Scientist: The target is mouse prostate and testis expressed protein 3: LKCVTCHLRTQSDHCRRGFGVCLAQKHEICMSLRIYFSGSLQLSYMVCQRFCKNLTYIFNNRTYTHKCCNSDFCNFRL

The starting design is an 88-residue minibinder: VDQELLELAEELVALTRFLVDYRKANPDASENIVIASRTSGRVLKDALKVLANGNVDLGDKPVNDMTVEEQAELKKKMEVAYERIKAQ

Backbone model:
């Protein structure tokens, strides 16, 4: 399983660090984290994630969304 | 410098502190809390590296392999790094 890596992308930018591909290790699948403020996407973060789980939570008026998927490069479009 | 990222880093420090402190006080914390604390730590670490242009040493151990005690020590290091960056 191959996943997109992006170790931080802000609103109007390219991936700041680590754009590429990771090969999912044992118990890893593709993951995308998005952080929203007032409905606006502030940050994207994409990795191979061990024990990934779909989550949404709110802290200090920001929404944190974890999305998991298990097909090649599926986290690029999440 | 990058003001938008600096503001996000401030919020990530607050979130990471809350989650790590919660886990230390609650050994039976849910899987959701554990995952959130590890992920917020990973993202904050990378944000601090961007803000410091790589001029920061936060160790090489993967956050997902850390105990809550190790995450608490990393959190303290990240708080110091954040304050140093903000003072610049």

Where do they meet?

Colleague: Mostly where two binder helices lie across the target's strands. On helix 1, Leu8 rests against target Gln42, Leu43 and Arg62, and Leu15 against target Phe59 and Tyr64. On helix 2, Ile35 meets target Lys53 and Leu55, and Val43 meets target Leu43 and Tyr45. Binder Asp2, Glu31 and Asp46 form salt bridges with target Arg16, Lys53 and Arg17, respectively. All structures and binding effects here are predicted by computation rather than measured.

Scientist: Would you expect R42K to loosen the binder's hold?

Colleague: No, the predicted hold is about the same. Lysine keeps the positive charge on helix 2 and the hydrogen bond to target Gln49, though packing against target Val47 goes. The start remains the parent sequence, the best so far, on which each mutant is built and judged.

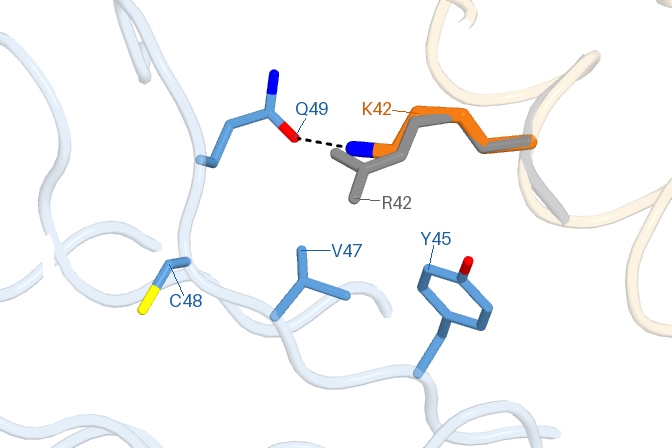
R42K near target Tyr45, Val47 and Gln49, with the old side chain gray, the new one orange and target residues blue. In every panel, a dashed line is a polar contact in that particular model; some don't hold up in repeat predictions, and the text doesn't count them.

Scientist: Would E11G+D46E likely compromise the hold?

Colleague: Unlikely; it is predicted to tighten, and this mutant becomes the parent sequence. On helix 1, Gly11 gives up a hydrogen bond to target Asn60 and a salt bridge to target Arg62. The longer Glu46 keeps target His7 and Arg17 but loses Tyr45, while binder Leu15 gains target Tyr57. These contacts, mostly losses, don't explain the improvement.

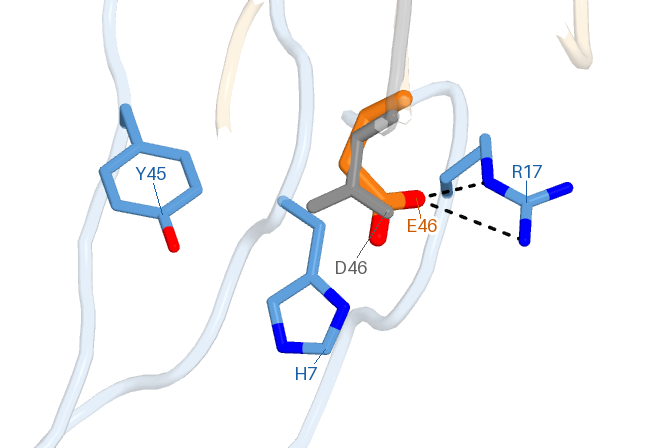
D46E with target His7, Arg17 and Tyr45.

Scientist: Tell me whether E4S+L15Y+I35F affects binding.

Colleague: It seems to: predicted binding weakens greatly, and no reliable bound arrangement emerges. Binder Glu4 is peripheral in the parent sequence, but Leu15 nestles among target Tyr57, Phe59 and Tyr64. A larger, more polar tyrosine might fit badly there, though the substitutions can't be separated.

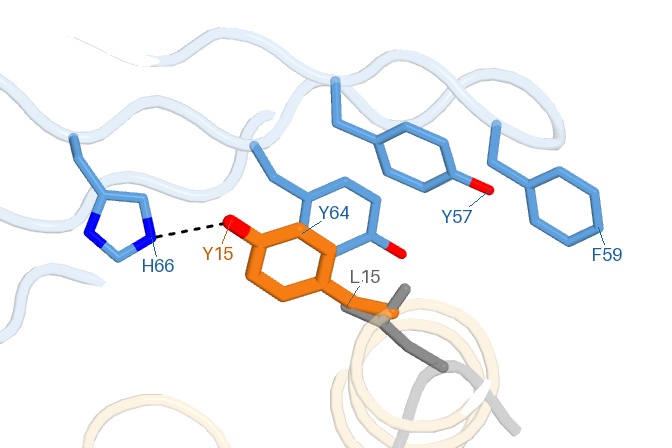
L15Y with target Tyr57, Phe59, Tyr64 and His66.

Scientist: Would you expect I35V to loosen the hold?

Colleague: No, the modelled hold hardly changes. The smaller valine still reaches target Lys53 and Leu55. Binder Glu31 and Asn32 lose their polar links to that lysine, while binder Asp65 gains a salt bridge with target Arg50.

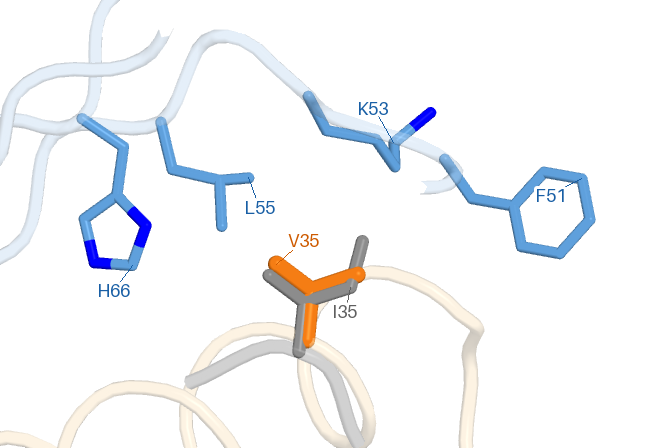
I35V beside target Phe51, Lys53, Leu55 and His66.

Scientist: Would L8T+E31W+E46N likely compromise the hold?

Colleague: Yes, severely in the prediction, which cannot place the binder with confidence. The mutant removes the acids paired with target Lys53 and Arg17, and puts a small polar residue where leucine meets target Gln42 and Leu43. Any of these could contribute.

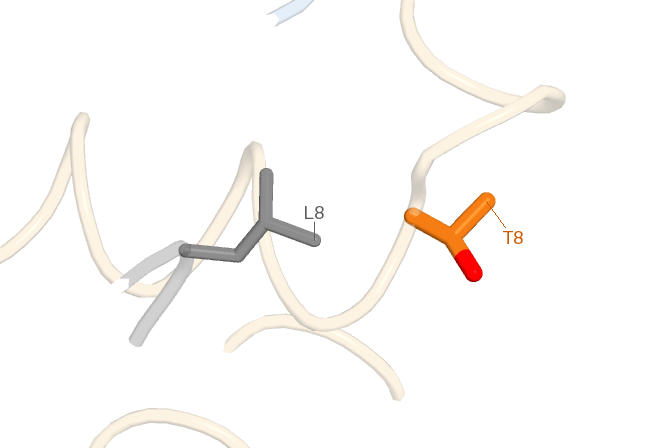
L8T, with the old binder laid onto the new pose and no target residue close enough to draw.

Scientist: Tell me whether R42N affects binding.

Colleague: It seems to: computed binding weakens. Binder Arg42 hydrogen-bonds to target Tyr45 and Gln49, whereas the shorter asparagine only grazes that tyrosine. Losing those bonds with no replacement elsewhere may be the cost.

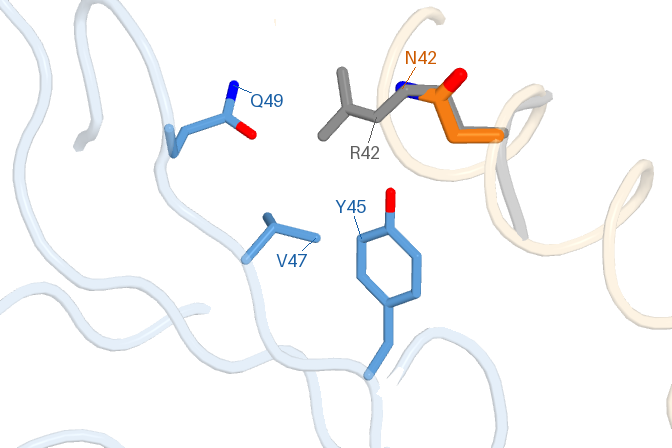
R42N with target Tyr45, Val47 and Gln49.

Scientist: Would you expect E31G+I35S+K49Y+N64K to loosen the hold?

Colleague: Yes, it is predicted to loosen greatly. Binder Gly31 loses the salt bridge to target Lys53, and Ser35 gives up most of the packing against target Lys53 and Leu55. Binder Tyr49 still leans on target Arg17, and loop position 64 stays marginal. I would suspect the stripped patch around target Lys53.

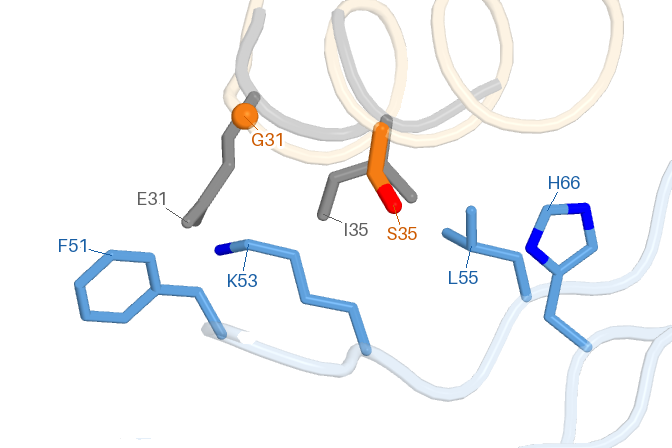
I35S and E31G with target Phe51, Lys53, Leu55 and His66.

Scientist: Would E7K likely compromise the hold?

Colleague: Unlikely; the modelled hold tightens, so Lys7 joins the parent sequence. Both glutamate and lysine at this helix 1 position merely brush target Arg62, so direct contacts don't explain why reversing the charge helps.

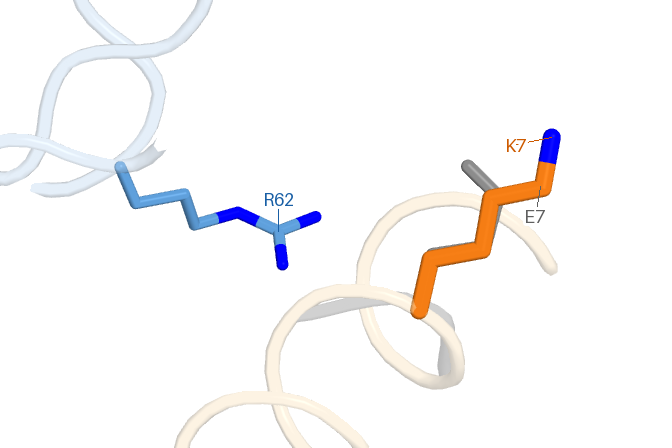
E7K near target Arg62.

Scientist: Tell me whether D2E+V43M+E46Q+V50Q affects binding.

Colleague: It seems to: predicted binding is far weaker, with no dependable pose. Binder Glu2 keeps its charge, but Gln46 cannot form the salt bridge to target Arg17. The replaced valines sit against target Leu43 and Tyr45, and Leu8 and Arg17, where longer side chains may fit poorly.

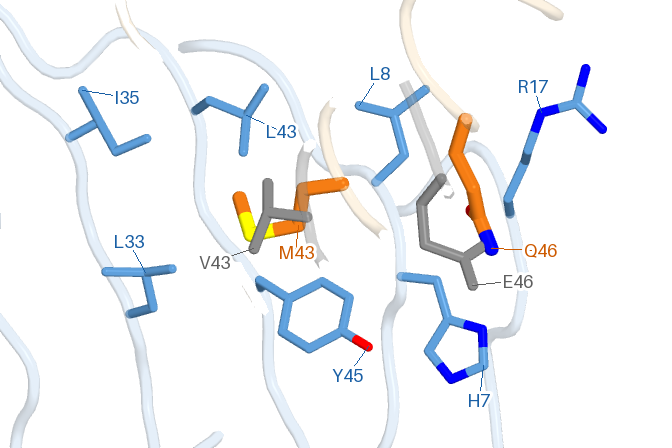
V43M and E46Q with target His7, Arg17, Leu43 and Tyr45.

Scientist: Would you expect D2W+L5W+K7E+R42Y to loosen the hold?

Colleague: Yes, the computed hold is much looser, and the binder's placement is uncertain. Bulky aromatics replace the residues that pair with target Arg16, touch target Leu8 and hydrogen-bond to target Gln49. The favorable E7K is also undone, so there are several possible causes.

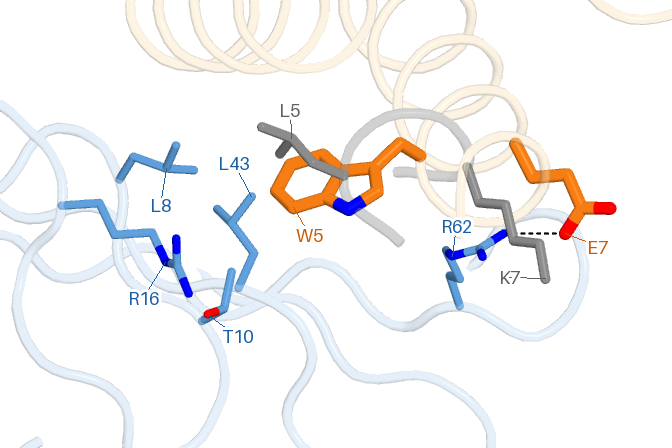
L5W and K7E with target Leu8, Arg16 and Arg62.

Scientist: Would L8Y+A14F+E31W+T39V likely compromise the hold?

Colleague: Yes, a large loss is predicted, without a convincing complex. Helix 1 gains rings near target Leu43 and Phe59, the acid facing target Lys53 disappears, and binder position 39 loses its hydroxyl beside target Leu33 and His66. Crowding or lost charge pairing could be responsible.

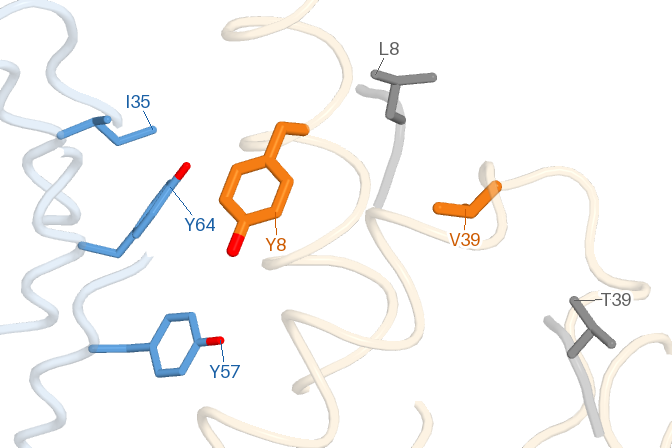
L8Y and T39V with target Ile35, Tyr57 and Tyr64, the old binder laid onto the new pose.

Scientist: Tell me whether A25E+A52G+N64E affects binding.

Colleague: It doesn't appear to in the prediction. Binder positions 25 and 52, one on each helix, have no lasting target contact before or after. Loop residue 64 only shifts from skimming target Gln49 to skimming Arg50, which may be why little changes.

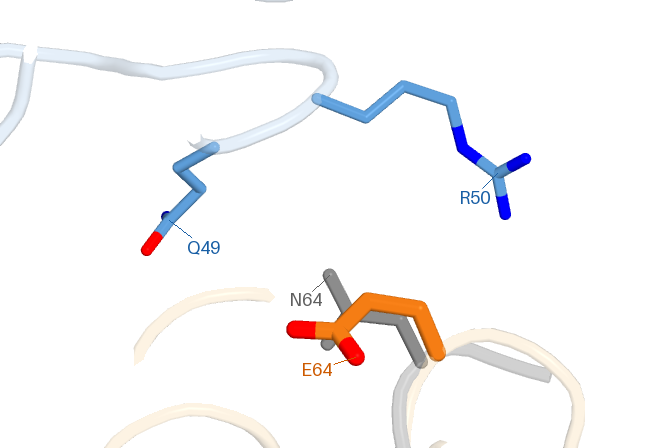
N64E near target Gln49 and Arg50.

Scientist: Would you expect L8V to loosen the hold?

Colleague: No, the predicted hold is essentially unchanged. Valine contacts target Gln42 and Leu43 as leucine does, suggesting that a smaller aliphatic side chain suffices. The parent sequence keeps leucine.

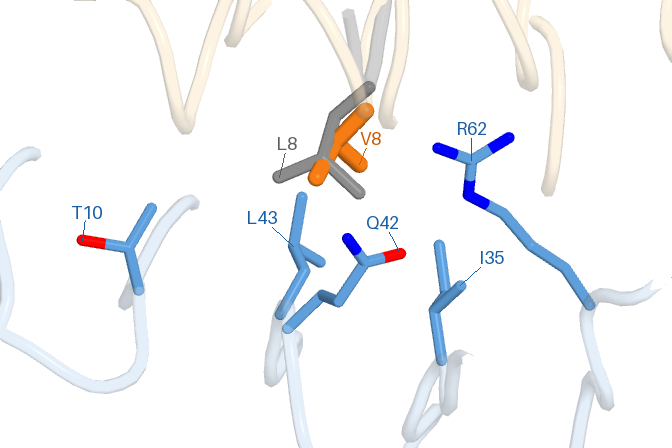
L8V with target Gln42, Leu43 and Arg62.

Scientist: Would E31A+A36Y likely compromise the hold?

Colleague: Yes, the modelled hold is far weaker, and the binder docks differently. Its Ala31 loses target Lys53. On helix 2, Ala36 lies against target Tyr57, but Tyr36 instead meets target Cys15, Phe19, Phe76, Leu78 and the Asp13 backbone. Perhaps the original site has no room for the ring, though that substitution isn't isolated.

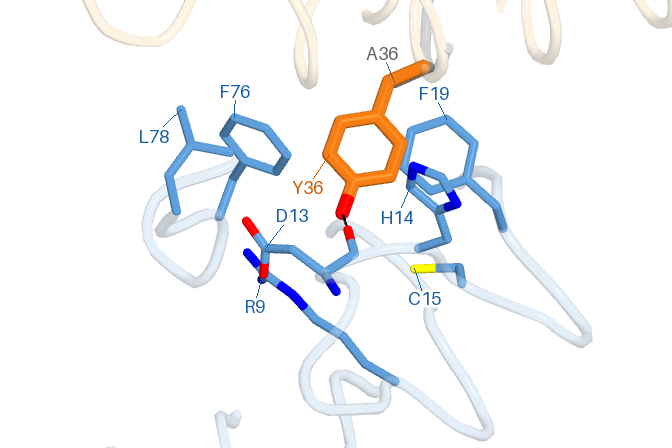
A36Y with target Asp13, Cys15, Phe19, Phe76 and Leu78, the old binder laid onto the new pose.

Scientist: Tell me whether K49S affects binding.

Colleague: It seems to: predicted binding weakens. Lys49, on helix 2, lies against target Arg17 despite their like charges. Serine removes that repulsion and hydrogen-bonds to the arginine, so the contacts offer no clear explanation, unless the lost packing matters more.

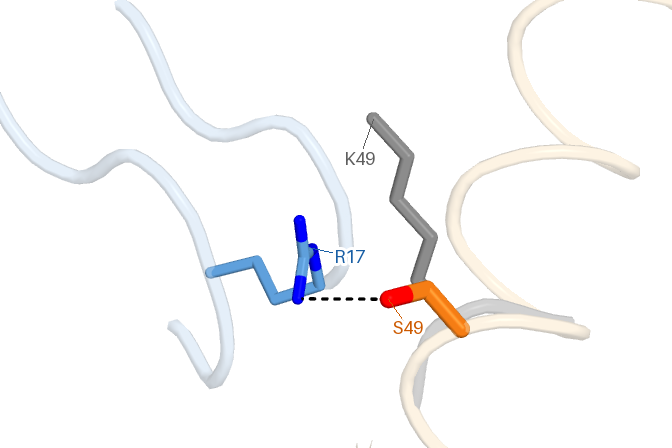
K49S beside target Arg17.

Scientist: Would you expect A14P+T39V to loosen the hold?

Colleague: No, the computed hold stays about level, and neither substitution is kept. Proline can strain a helix, but binder Pro14 skims target Phe59 and Asn60 just as alanine does. Binder Val39 keeps target His66 and trades one hydrophobic neighbor, target Leu33, for another, Met31.

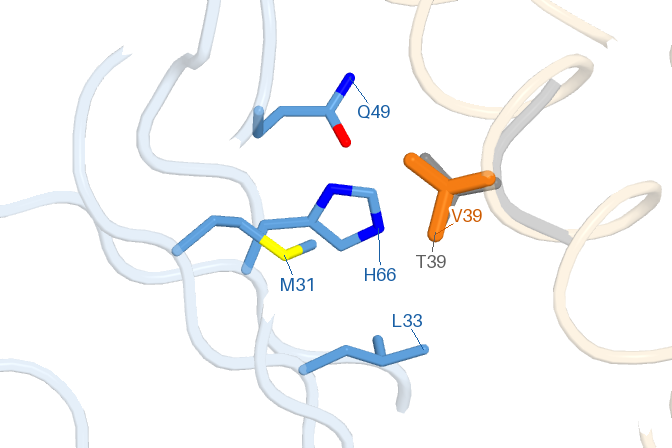
T39V with target Met31, Leu33 and His66.

Scientist: Would V1M+L8V+A14P+I35F likely compromise the hold?

Colleague: Unlikely; it is predicted to tighten slightly, and all four enter the parent sequence. Binder Phe35 keeps target Lys53 and Leu55 and also reaches Met31, Gln49, Cys52 and His66. Binder Met1 makes no steady contact, while Val8 and Pro14 keep their predecessors' neighbors. The ring plausibly fills that patch better, but no mutant tests it alone.

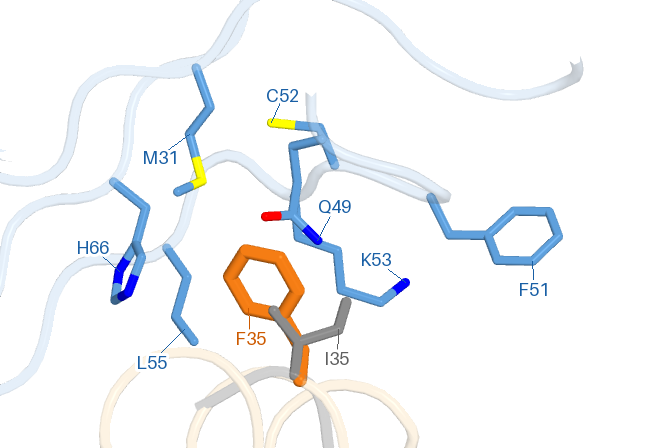
I35F with target Met31, Gln49, Cys52, Lys53, Leu55 and His66.

Scientist: Tell me whether E31D+T39V+R42Q affects binding.

Colleague: It seems to: predicted binding improves slightly, making this the parent sequence. Binder Val39 loses threonine's hydrogen bond to target His66 but packs against it and Met31. The shorter binder Asp31 loses the salt bridge to target Lys53. Binder Gln42 loses the hydrogen bond to target Gln49, while binder Asn64 gains one. That handover and the nonpolar packing may offset the losses.

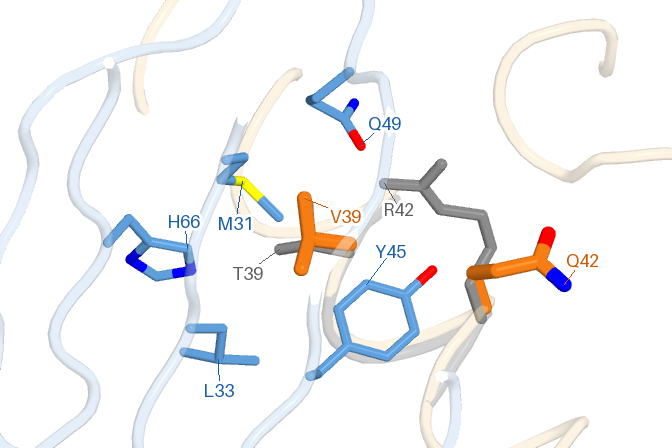
T39V and R42Q with target Met31, Tyr45, Gln49 and His66.

Scientist: Which design ranks highest overall?

Colleague: That mutant, which is predicted to bind far better than the start. It carries V1M+E7K+L8V+E11G+A14P+E31D+I35F+T39V+R42Q+D46E and reads: MDQELLKVAEGLVPLTRFLVDYRKANPDASDNIVFASRVSGQVLKEALKVLANGNVDLGDKPVNDMTVEEQAELKKKMEVAYERIKAQ

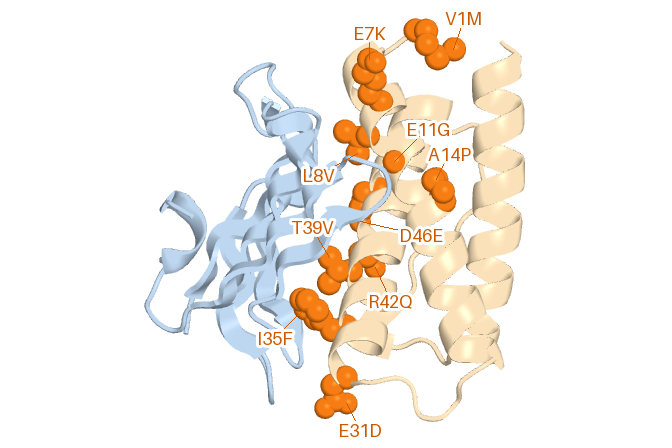
The final complex, with the target pale blue, the binder pale orange and side chains that differ from the start as orange spheres.

Scientist: So what does this target want from a binder?

Colleague: The predictions favor a nonpolar face across its strands. That means binder Leu15 and Phe18 against target Phe59, leucine or valine at binder position 8, and compact residues at 36, 39, 43 and 50. Binder position 35 suits a hydrophobic side chain, possibly phenylalanine best. Around that face, they favor acids at binder positions 2, 10, 46 and 65, facing target Arg16, Arg62, Arg17 and Arg50. They also prefer lysine to glutamate at binder position 7 and to serine at 49, and some hydrogen-bond partner for target Gln49.

They disfavor asparagine at binder position 42. Mutants that neutralize position 46, put serine at 35, or add aromatics at 8, 15 or 36 also fare badly, though those warnings rest on combined substitutions and are less certain.